# A nanobody against an HPt domain-containing protein

The target was an HPt domain-containing protein from a Gammaproteobacteria bacterium.

Target sequence: MPDESDIQARLQALRTAYAEQLPDKLAEVARQWAGMQAQPWSPEQAAVLHRQLHTLAGSAPTFGFADIGRRARQAERLLKAWSNALHGPGEGEAAELNGHIQALCTGHGDLRA

Starting nanobody, numbered sequentially along the chain: QVQLQESGGGLVQAGGSLRLSCAASGSIPGIFAMGWYRQAPGKQRELVAHSFSNGIIVYADSVKGRFTISRDNAKNTVYLQMNSLKPEDTAVYYCNAYILLPGLTLERYWGQGTQVTVSS

Backbone model:
Amino acid sequence: MPDESDIQARLQALRTAYAEQLPDKLAEVARQWAGMQAQPWSPEQAAVLHRQLHTLAGSAPTFGFADIGRRARQAERLLKAWSNALHGPGEGEAAELNGHIQALCTGHGDLRA
Amino acid sequence: QVQLQESGGGLVQAGGSLRLSCAASGSIPGIFAMGWYRQAPGKQRELVAHSFSNGIIVYADSVKGRFTISRDNAKNTVYLQMNSLKPEDTAVYYCNAYILLPGLTLERYWGQGTQVTVSS
């Protein structure tokens, strides 16, 4: 059986790898959302964004990025209301989602509701 | 247009110290992350340190305890204090930044690089 120090080294390597990939993952989220806003509403593109946000919400807290995880979950919840809709979000709903994605990408610490 | 300007590289004896600086200039609505990578001859570019806007800092294992990254948000500047330098730290050091542009485009930027040479 592997000893405790081997397990801890492997866990630290995973945390470091996650942190190195995180800016690119967030860049992908921003590109996906920007692309969606530049085109007619597409439930398929909304599903892509939903999966990206869902994955961040589930993984980021585990690797030390709890604020990003919380913001991703907030964005995910907003997007869920539109995932099967025949029409995209209204102007106010789109602005709210845009604010959460911007906060993810700038890391502003304004997490108070 | 966004530009990264590095300074502080040079030649130093083993055991010595250097402080690198990198300033981002231009229209900068927000900076997600700033940090440093390095590339030694014949090797791939590797992470040295990243400073995230939420306060999280990541270091490569090889520099932990010797290097310290810090930011001055008012100046859009990141610093790397390098102490206890070893010949193995010899490399070109590149500033890296992820900057949010208008239209929610998060773009990665690189500086031109600054040479750090650590002599025996």

No experiment stands behind the structures or binding outcomes described here; all were computational predictions.

## The CDR1 and CDR2 loops

When valine was introduced in place of Ala33 in the binder's CDR1, predicted binding improved greatly. Alanine had made no steady contact with the target, whereas valine packed against the target's Pro23. Its extra methyl groups probably closed a small gap beside the nonpolar proline ring. This mutant became the running best.

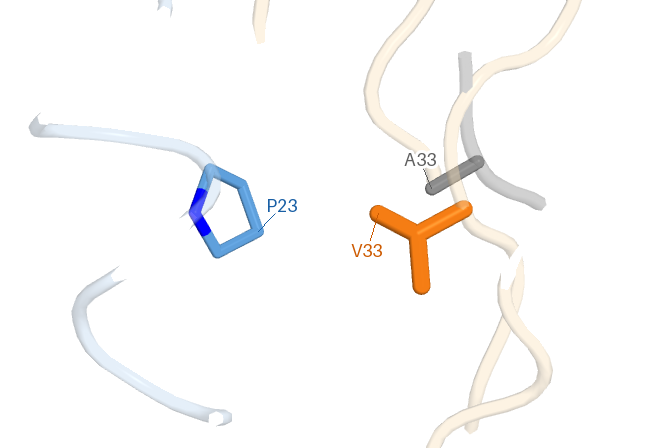
Valine in place of Ala33 beside the target's Pro23, with the old side chain gray, the new one orange and target residues blue. In every panel, a dashed line is a polar contact in that particular model; the text goes by what most predictions agree on, which may be fewer bonds.

Predicted binding, given tryptophan in place of Asn54 in CDR2, dropped sharply. Asparagine had only grazed the target's Phe65, and the tryptophan mutant could not be placed on the target with confidence. The double ring may have been too bulky, but there were no reliable contacts to support that explanation. Asn54 stayed.

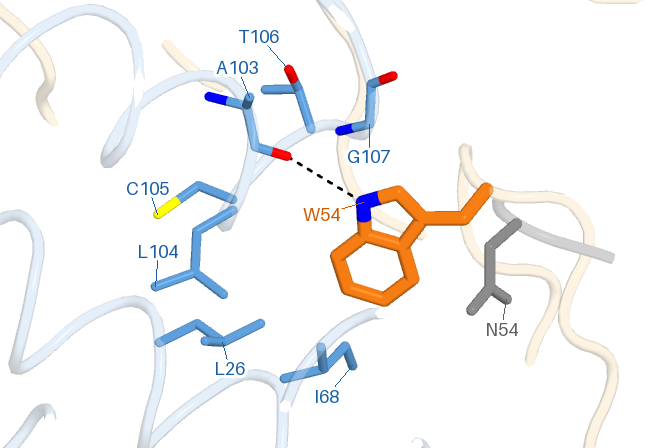
Tryptophan in place of Asn54, with the target's Leu26, Ile68 and Ala103 through Gly107.

For tyrosine in place of Asn54, the computed verdict was stronger binding. Where asparagine had hardly reached the target, tyrosine lay against its Asp67, Ile68, Arg71 and Gly107 and hydrogen-bonded to the backbone of its Ala103 and Leu104. Elsewhere, the binder's Leu100 gained contact with the target's Gln102, and its Val58 left the target's Thr16. A single ring tipped with a hydroxyl apparently offered a combination of fit and hydrogen bonding that tryptophan could not. This became the running best.

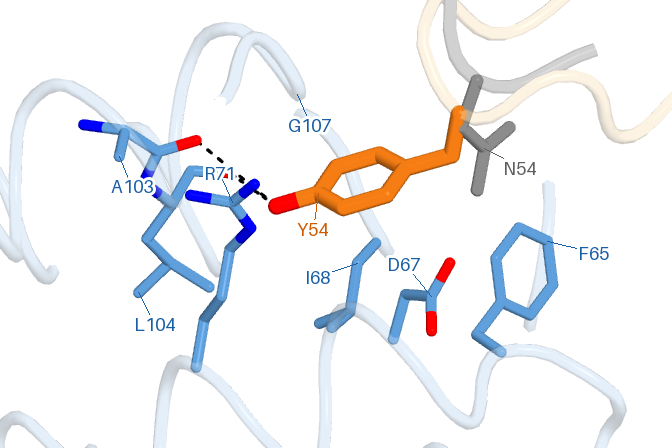
Tyrosine in place of Asn54, with the target's Phe65, Asp67, Ile68, Arg71, Ala103, Leu104 and Gly107.

With methionine in place of Phe32 in CDR1, the model expected binding to fall. Phenylalanine had packed against the target's Pro23, Leu26, Ile68 and Cys105, and methionine kept all of these except Ile68. A slim, flexible chain probably filled this hydrophobic patch less completely than a broad ring. Phe32 was retained.

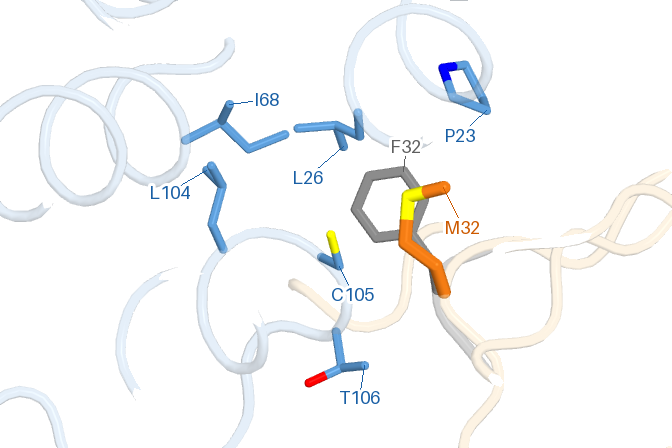
Methionine in place of Phe32, with the target's Pro23, Leu26, Ile68 and Cys105.

There was reason to expect that asparagine in place of Ile56, in CDR2, made binding stronger. Isoleucine had simply rested on the target's Phe65. Asparagine preserved that contact and added a hydrogen bond to the backbone of the target's Gly64. An amide likely suited this loop because it could pair with the main chain while still lying against the ring. The mutation joined Val33 and Tyr54 in the running best.

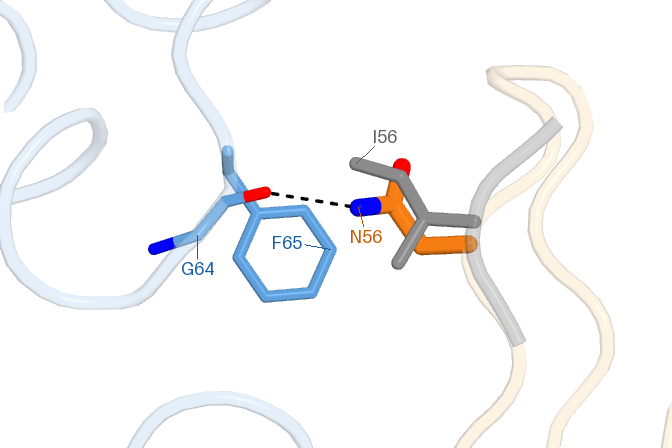
Asparagine in place of Ile56, beside the target's Gly64 and Phe65.

## CDR3, CDR2 and the target surface beneath them

When asparagine was introduced in place of Leu106 in CDR3, predicted binding weakened greatly. Leucine had covered the target's Leu26 and Ala27, but asparagine reached only Ala27. The binder's other contacts shifted too: Leu100 moved from the target's Gln102 and Thr106 to Leu26 and Ala27, Pro102 met the target's Gln102, and Phe32 lost the target's Cys105. A polar amide seemed a poor cover for this nonpolar surface, and the loop apparently rearranged in response. Leu106 was kept.

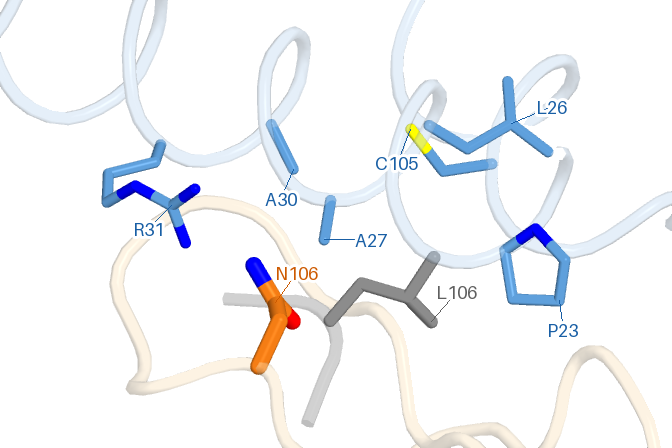
Asparagine in place of Leu106, with target residues including Leu26, Ala27 and Cys105.

Predicted binding, given glutamine in place of Asn56, stayed about level. Glutamine made the same hydrogen bond to the backbone of the target's Gly64 and the same contact with Phe65. The amide therefore seemed to matter more than the exact length of the chain carrying it. The running best kept Asn56.

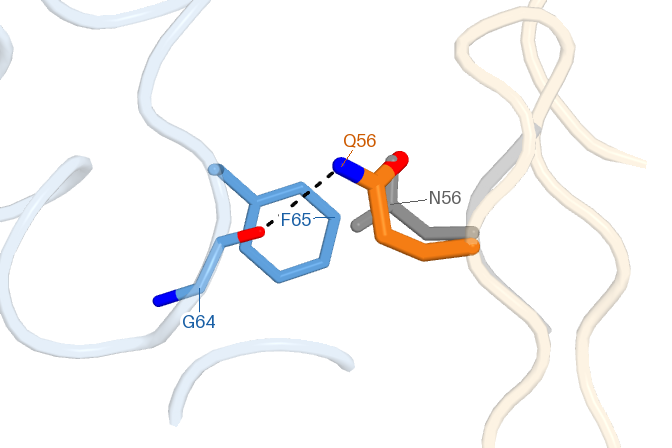
Glutamine in place of Asn56, beside the target's Gly64 and Phe65.

The computed verdict on phenylalanine in place of Tyr98, in CDR3, was little change in binding. Both rings packed against the target's Pro23 and Asp24, but only tyrosine hydrogen-bonded to Asp24. That bond apparently added little, perhaps because water could satisfy the aspartate equally well. Tyr98 remained.

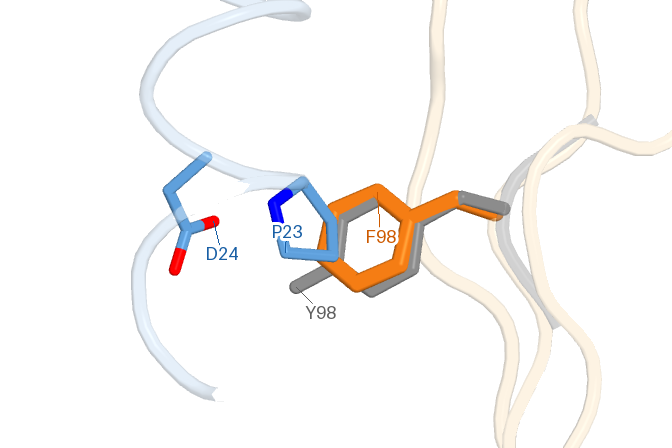
Phenylalanine in place of Tyr98, beside the target's Pro23 and Asp24.

For valine in place of Phe52 in CDR2, the model expected binding to fall steeply. Phenylalanine had spanned the target's Ala19, Pro23 and Phe65, while valine only brushed Phe65. The binder's Val33 also lost its contact with Pro23. The short side chain probably left a hollow in the interface and withdrew support from a neighbor. The mutation was discarded.

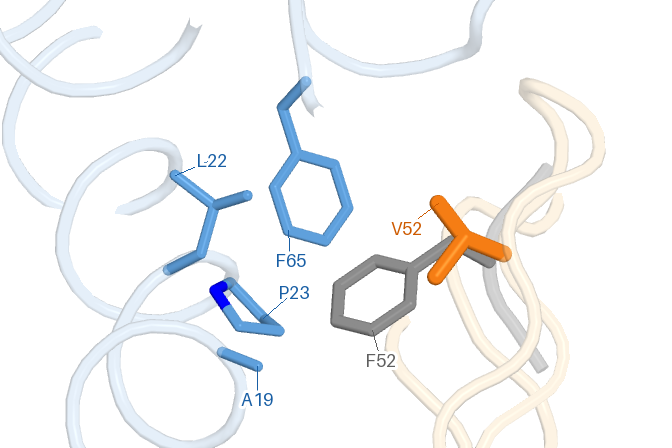
Valine in place of Phe52, with the target's Ala19, Leu22, Pro23 and Phe65.

There was reason to expect that tyrosine in place of His50, at the start of CDR2, strengthened binding. Histidine had scarcely touched the target's Ala19, whereas tyrosine packed against Pro23. Aromatic rings often stack well on proline, and the longer side chain plausibly completed the enclosure of a residue already met by the binder's Phe32, Val33 and Tyr98. This mutant became the running best.

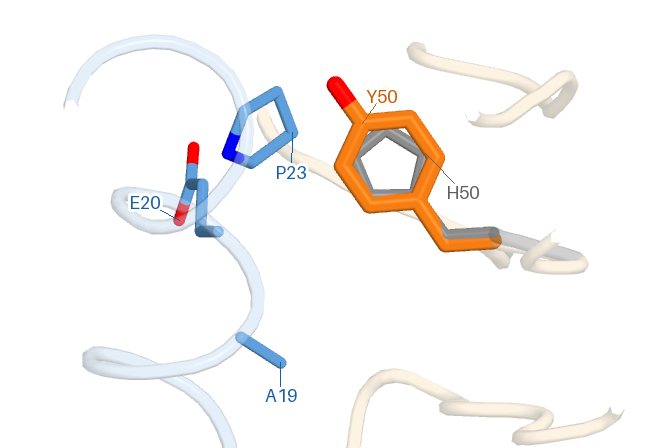
Tyrosine in place of His50, with the target's Ala19, Glu20 and Pro23.

## The rim and the aromatic center

When leucine was introduced in place of Gly30 in CDR1, predicted binding stayed about the same. Glycine had made no steady contact, and leucine reached the target's Thr106 and His108. The contacts alone did not explain why this brought no gain, though packing at an exposed rim may be worth little. Gly30 was retained.

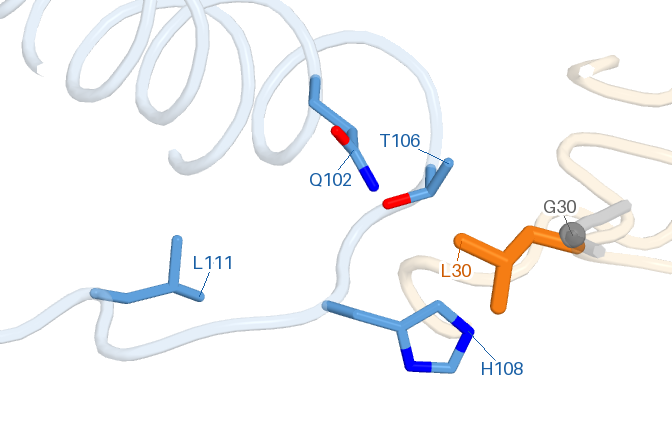
Leucine in place of Gly30, with target residues including Thr106 and His108.

Predicted binding, given tryptophan in place of Phe52, dropped. In the running best, phenylalanine now lay against the target's Ala19 and Phe65; tryptophan touched these as well as Leu22, Pro23 and Ile68. The binder's Phe32 lost Ile68 and gained the target's Thr106, while its Leu106 gained the target's Cys105. Despite its wider reach, the larger ring may have crowded Phe32 out of a better position. Phe52 stayed.

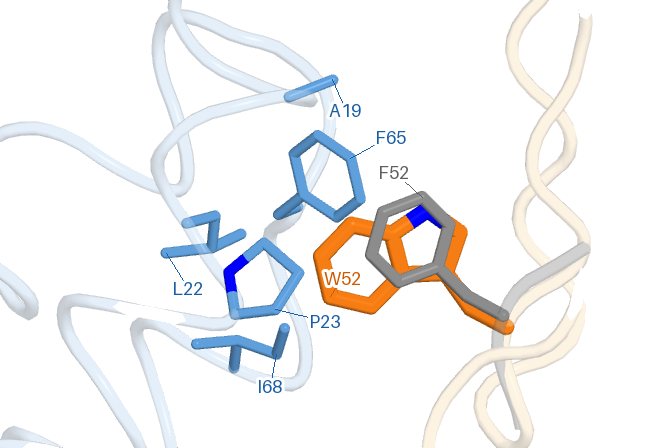
Tryptophan in place of Phe52, with the target's Ala19, Leu22, Pro23, Phe65 and Ile68.

Phenylalanine in place of Tyr98 was tried again, now alongside Tyr50, and computed binding was essentially flat. As before, the ring stayed on the target's Pro23 and Asp24 and the hydrogen bond disappeared. This time the binder's Arg108 gained a salt bridge to Asp24, which may have offered some compensation. The running best was unchanged.

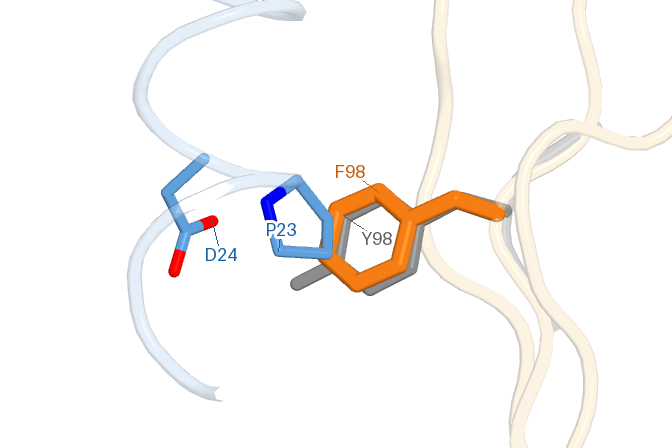
Phenylalanine in place of Tyr98 in the Tyr50 background, beside the target's Pro23 and Asp24.

For tryptophan in place of Tyr98, the model expected binding to hold. Tryptophan also packed against the target's Pro23 and Asp24 without tyrosine's hydrogen bond, and the binder's Asp61 picked up a contact with the target's Gln12. Position 98 seemed to have room for any of the aromatic rings tried. Tyr98 was kept.

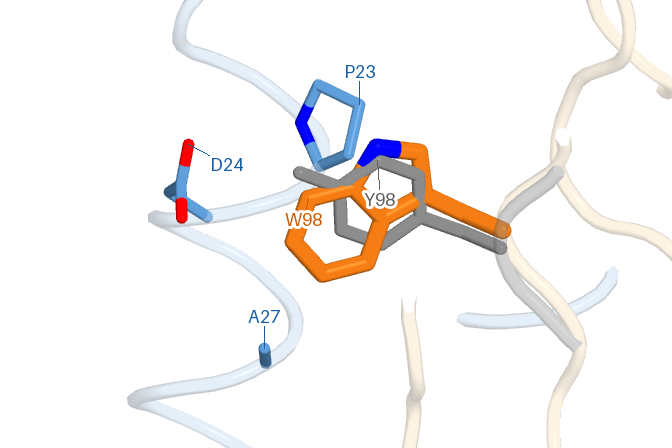
Tryptophan in place of Tyr98, with the target's Pro23, Asp24 and Ala27.

There was reason to expect that methionine in place of Phe52 made binding much weaker. Methionine kept the contact with the target's Phe65 but lost Ala19, where the binder's Tyr50 now packed and hydrogen-bonded to the backbone. The binder's Phe32 traded the target's Ile68 for Thr106, and framework Tyr37 lost its packing and hydrogen bond with the target's Glu20. Taken with valine and tryptophan, this suggested that the site needed a rigid ring of about phenylalanine's size. Phe52 again stayed.

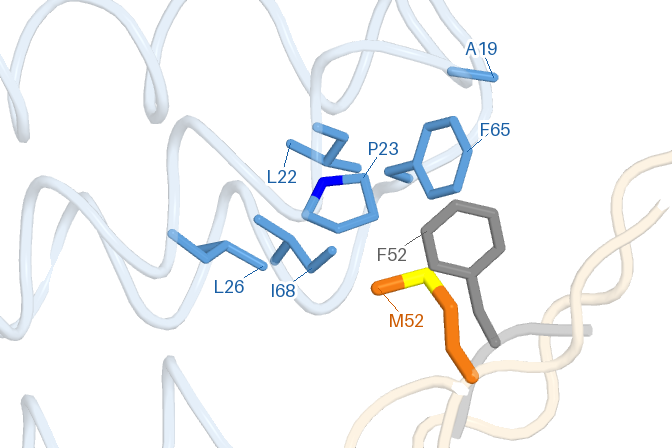
Methionine in place of Phe52, with target residues including Ala19, Pro23, Phe65 and Ile68.

## The CDR3 tip and the far end of CDR2

When proline was introduced in place of Leu104 in the binder's CDR3, predicted binding hardly changed. Leucine had lain against the target's Asn98, Ile101 and Gln102; proline kept Gln102 and exchanged the others for Trp33. The two nonpolar side chains apparently found comparable resting places. The running best kept leucine.

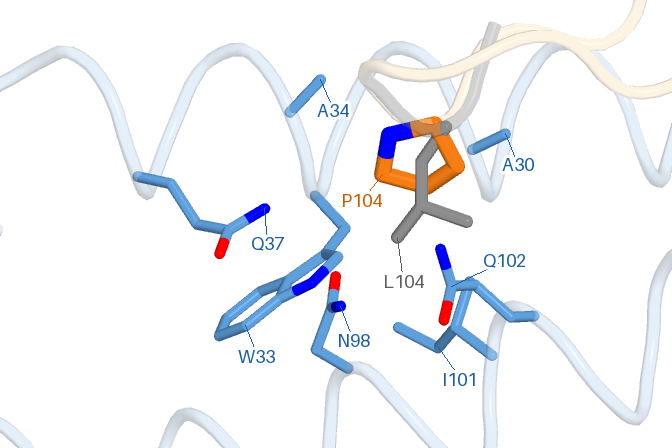
Proline in place of Leu104, with target residues including Trp33, Asn98, Ile101 and Gln102.

Predicted binding, given glutamine in place of Tyr59 at the end of CDR2, stayed about level. Each side chain made only a glancing contact with the target's Thr16, so there was probably little to gain or lose. The mutation was not carried forward.

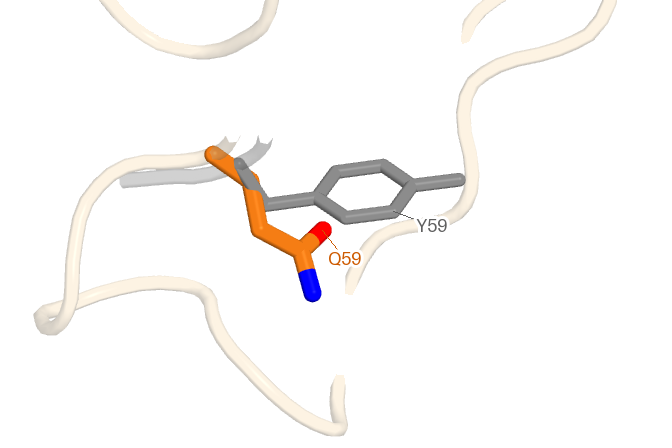
Glutamine in place of Tyr59, with no target residue close enough to be drawn.

## The complete interface

The best design overall carried valine in place of Ala33, tyrosine in place of His50, tyrosine in place of Asn54 and asparagine in place of Ile56. It was predicted to bind far better than the starting nanobody, and its interface was modelled with confidence.

Final sequence: QVQLQESGGGLVQAGGSLRLSCAASGSIPGIFVMGWYRQAPGKQRELVAYSFSYGNIVYADSVKGRFTISRDNAKNTVYLQMNSLKPEDTAVYYCNAYILLPGLTLERYWGQGTQVTVSS

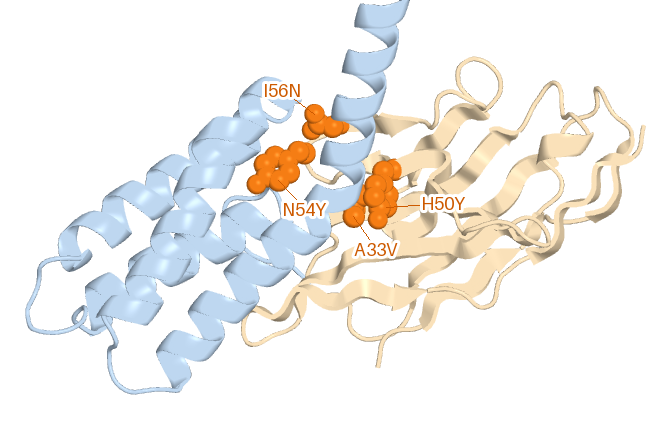
The final complex, with the target pale blue, the binder pale orange and the side chains that differ from the start as orange spheres.

The predictions favored a close nonpolar fit over the target's Ala19, Pro23, Leu26, Ala27, Phe65 and Ile68. In the binder, this meant phenylalanine at 32 and 52, valine at 33, tyrosine at 50 and leucine at 106. Position 98 accepted tyrosine, phenylalanine or tryptophan, and its hydrogen bond to the target's Asp24 appeared dispensable.

Beside that core, the predictions favored side chains that both packed and hydrogen-bonded to the target's backbone: tyrosine at binder position 54, reaching Ala103 and Leu104, and asparagine or glutamine at 56, reaching Gly64. The binder's Tyr37, Leu47, Ser53, Val58 and Leu100 also made contacts but were never varied, while the mutations tried at 30, 59 and 104 made little predicted difference.

The changes to avoid, according to the predictions, were methionine at binder positions 32 and 52, valine at 52, tryptophan at 52 or 54, and a polar residue such as asparagine at 106. Extra contacts alone were no guarantee of stronger predicted binding; the target favored side chains that matched the size and polarity of each site without displacing their neighbors.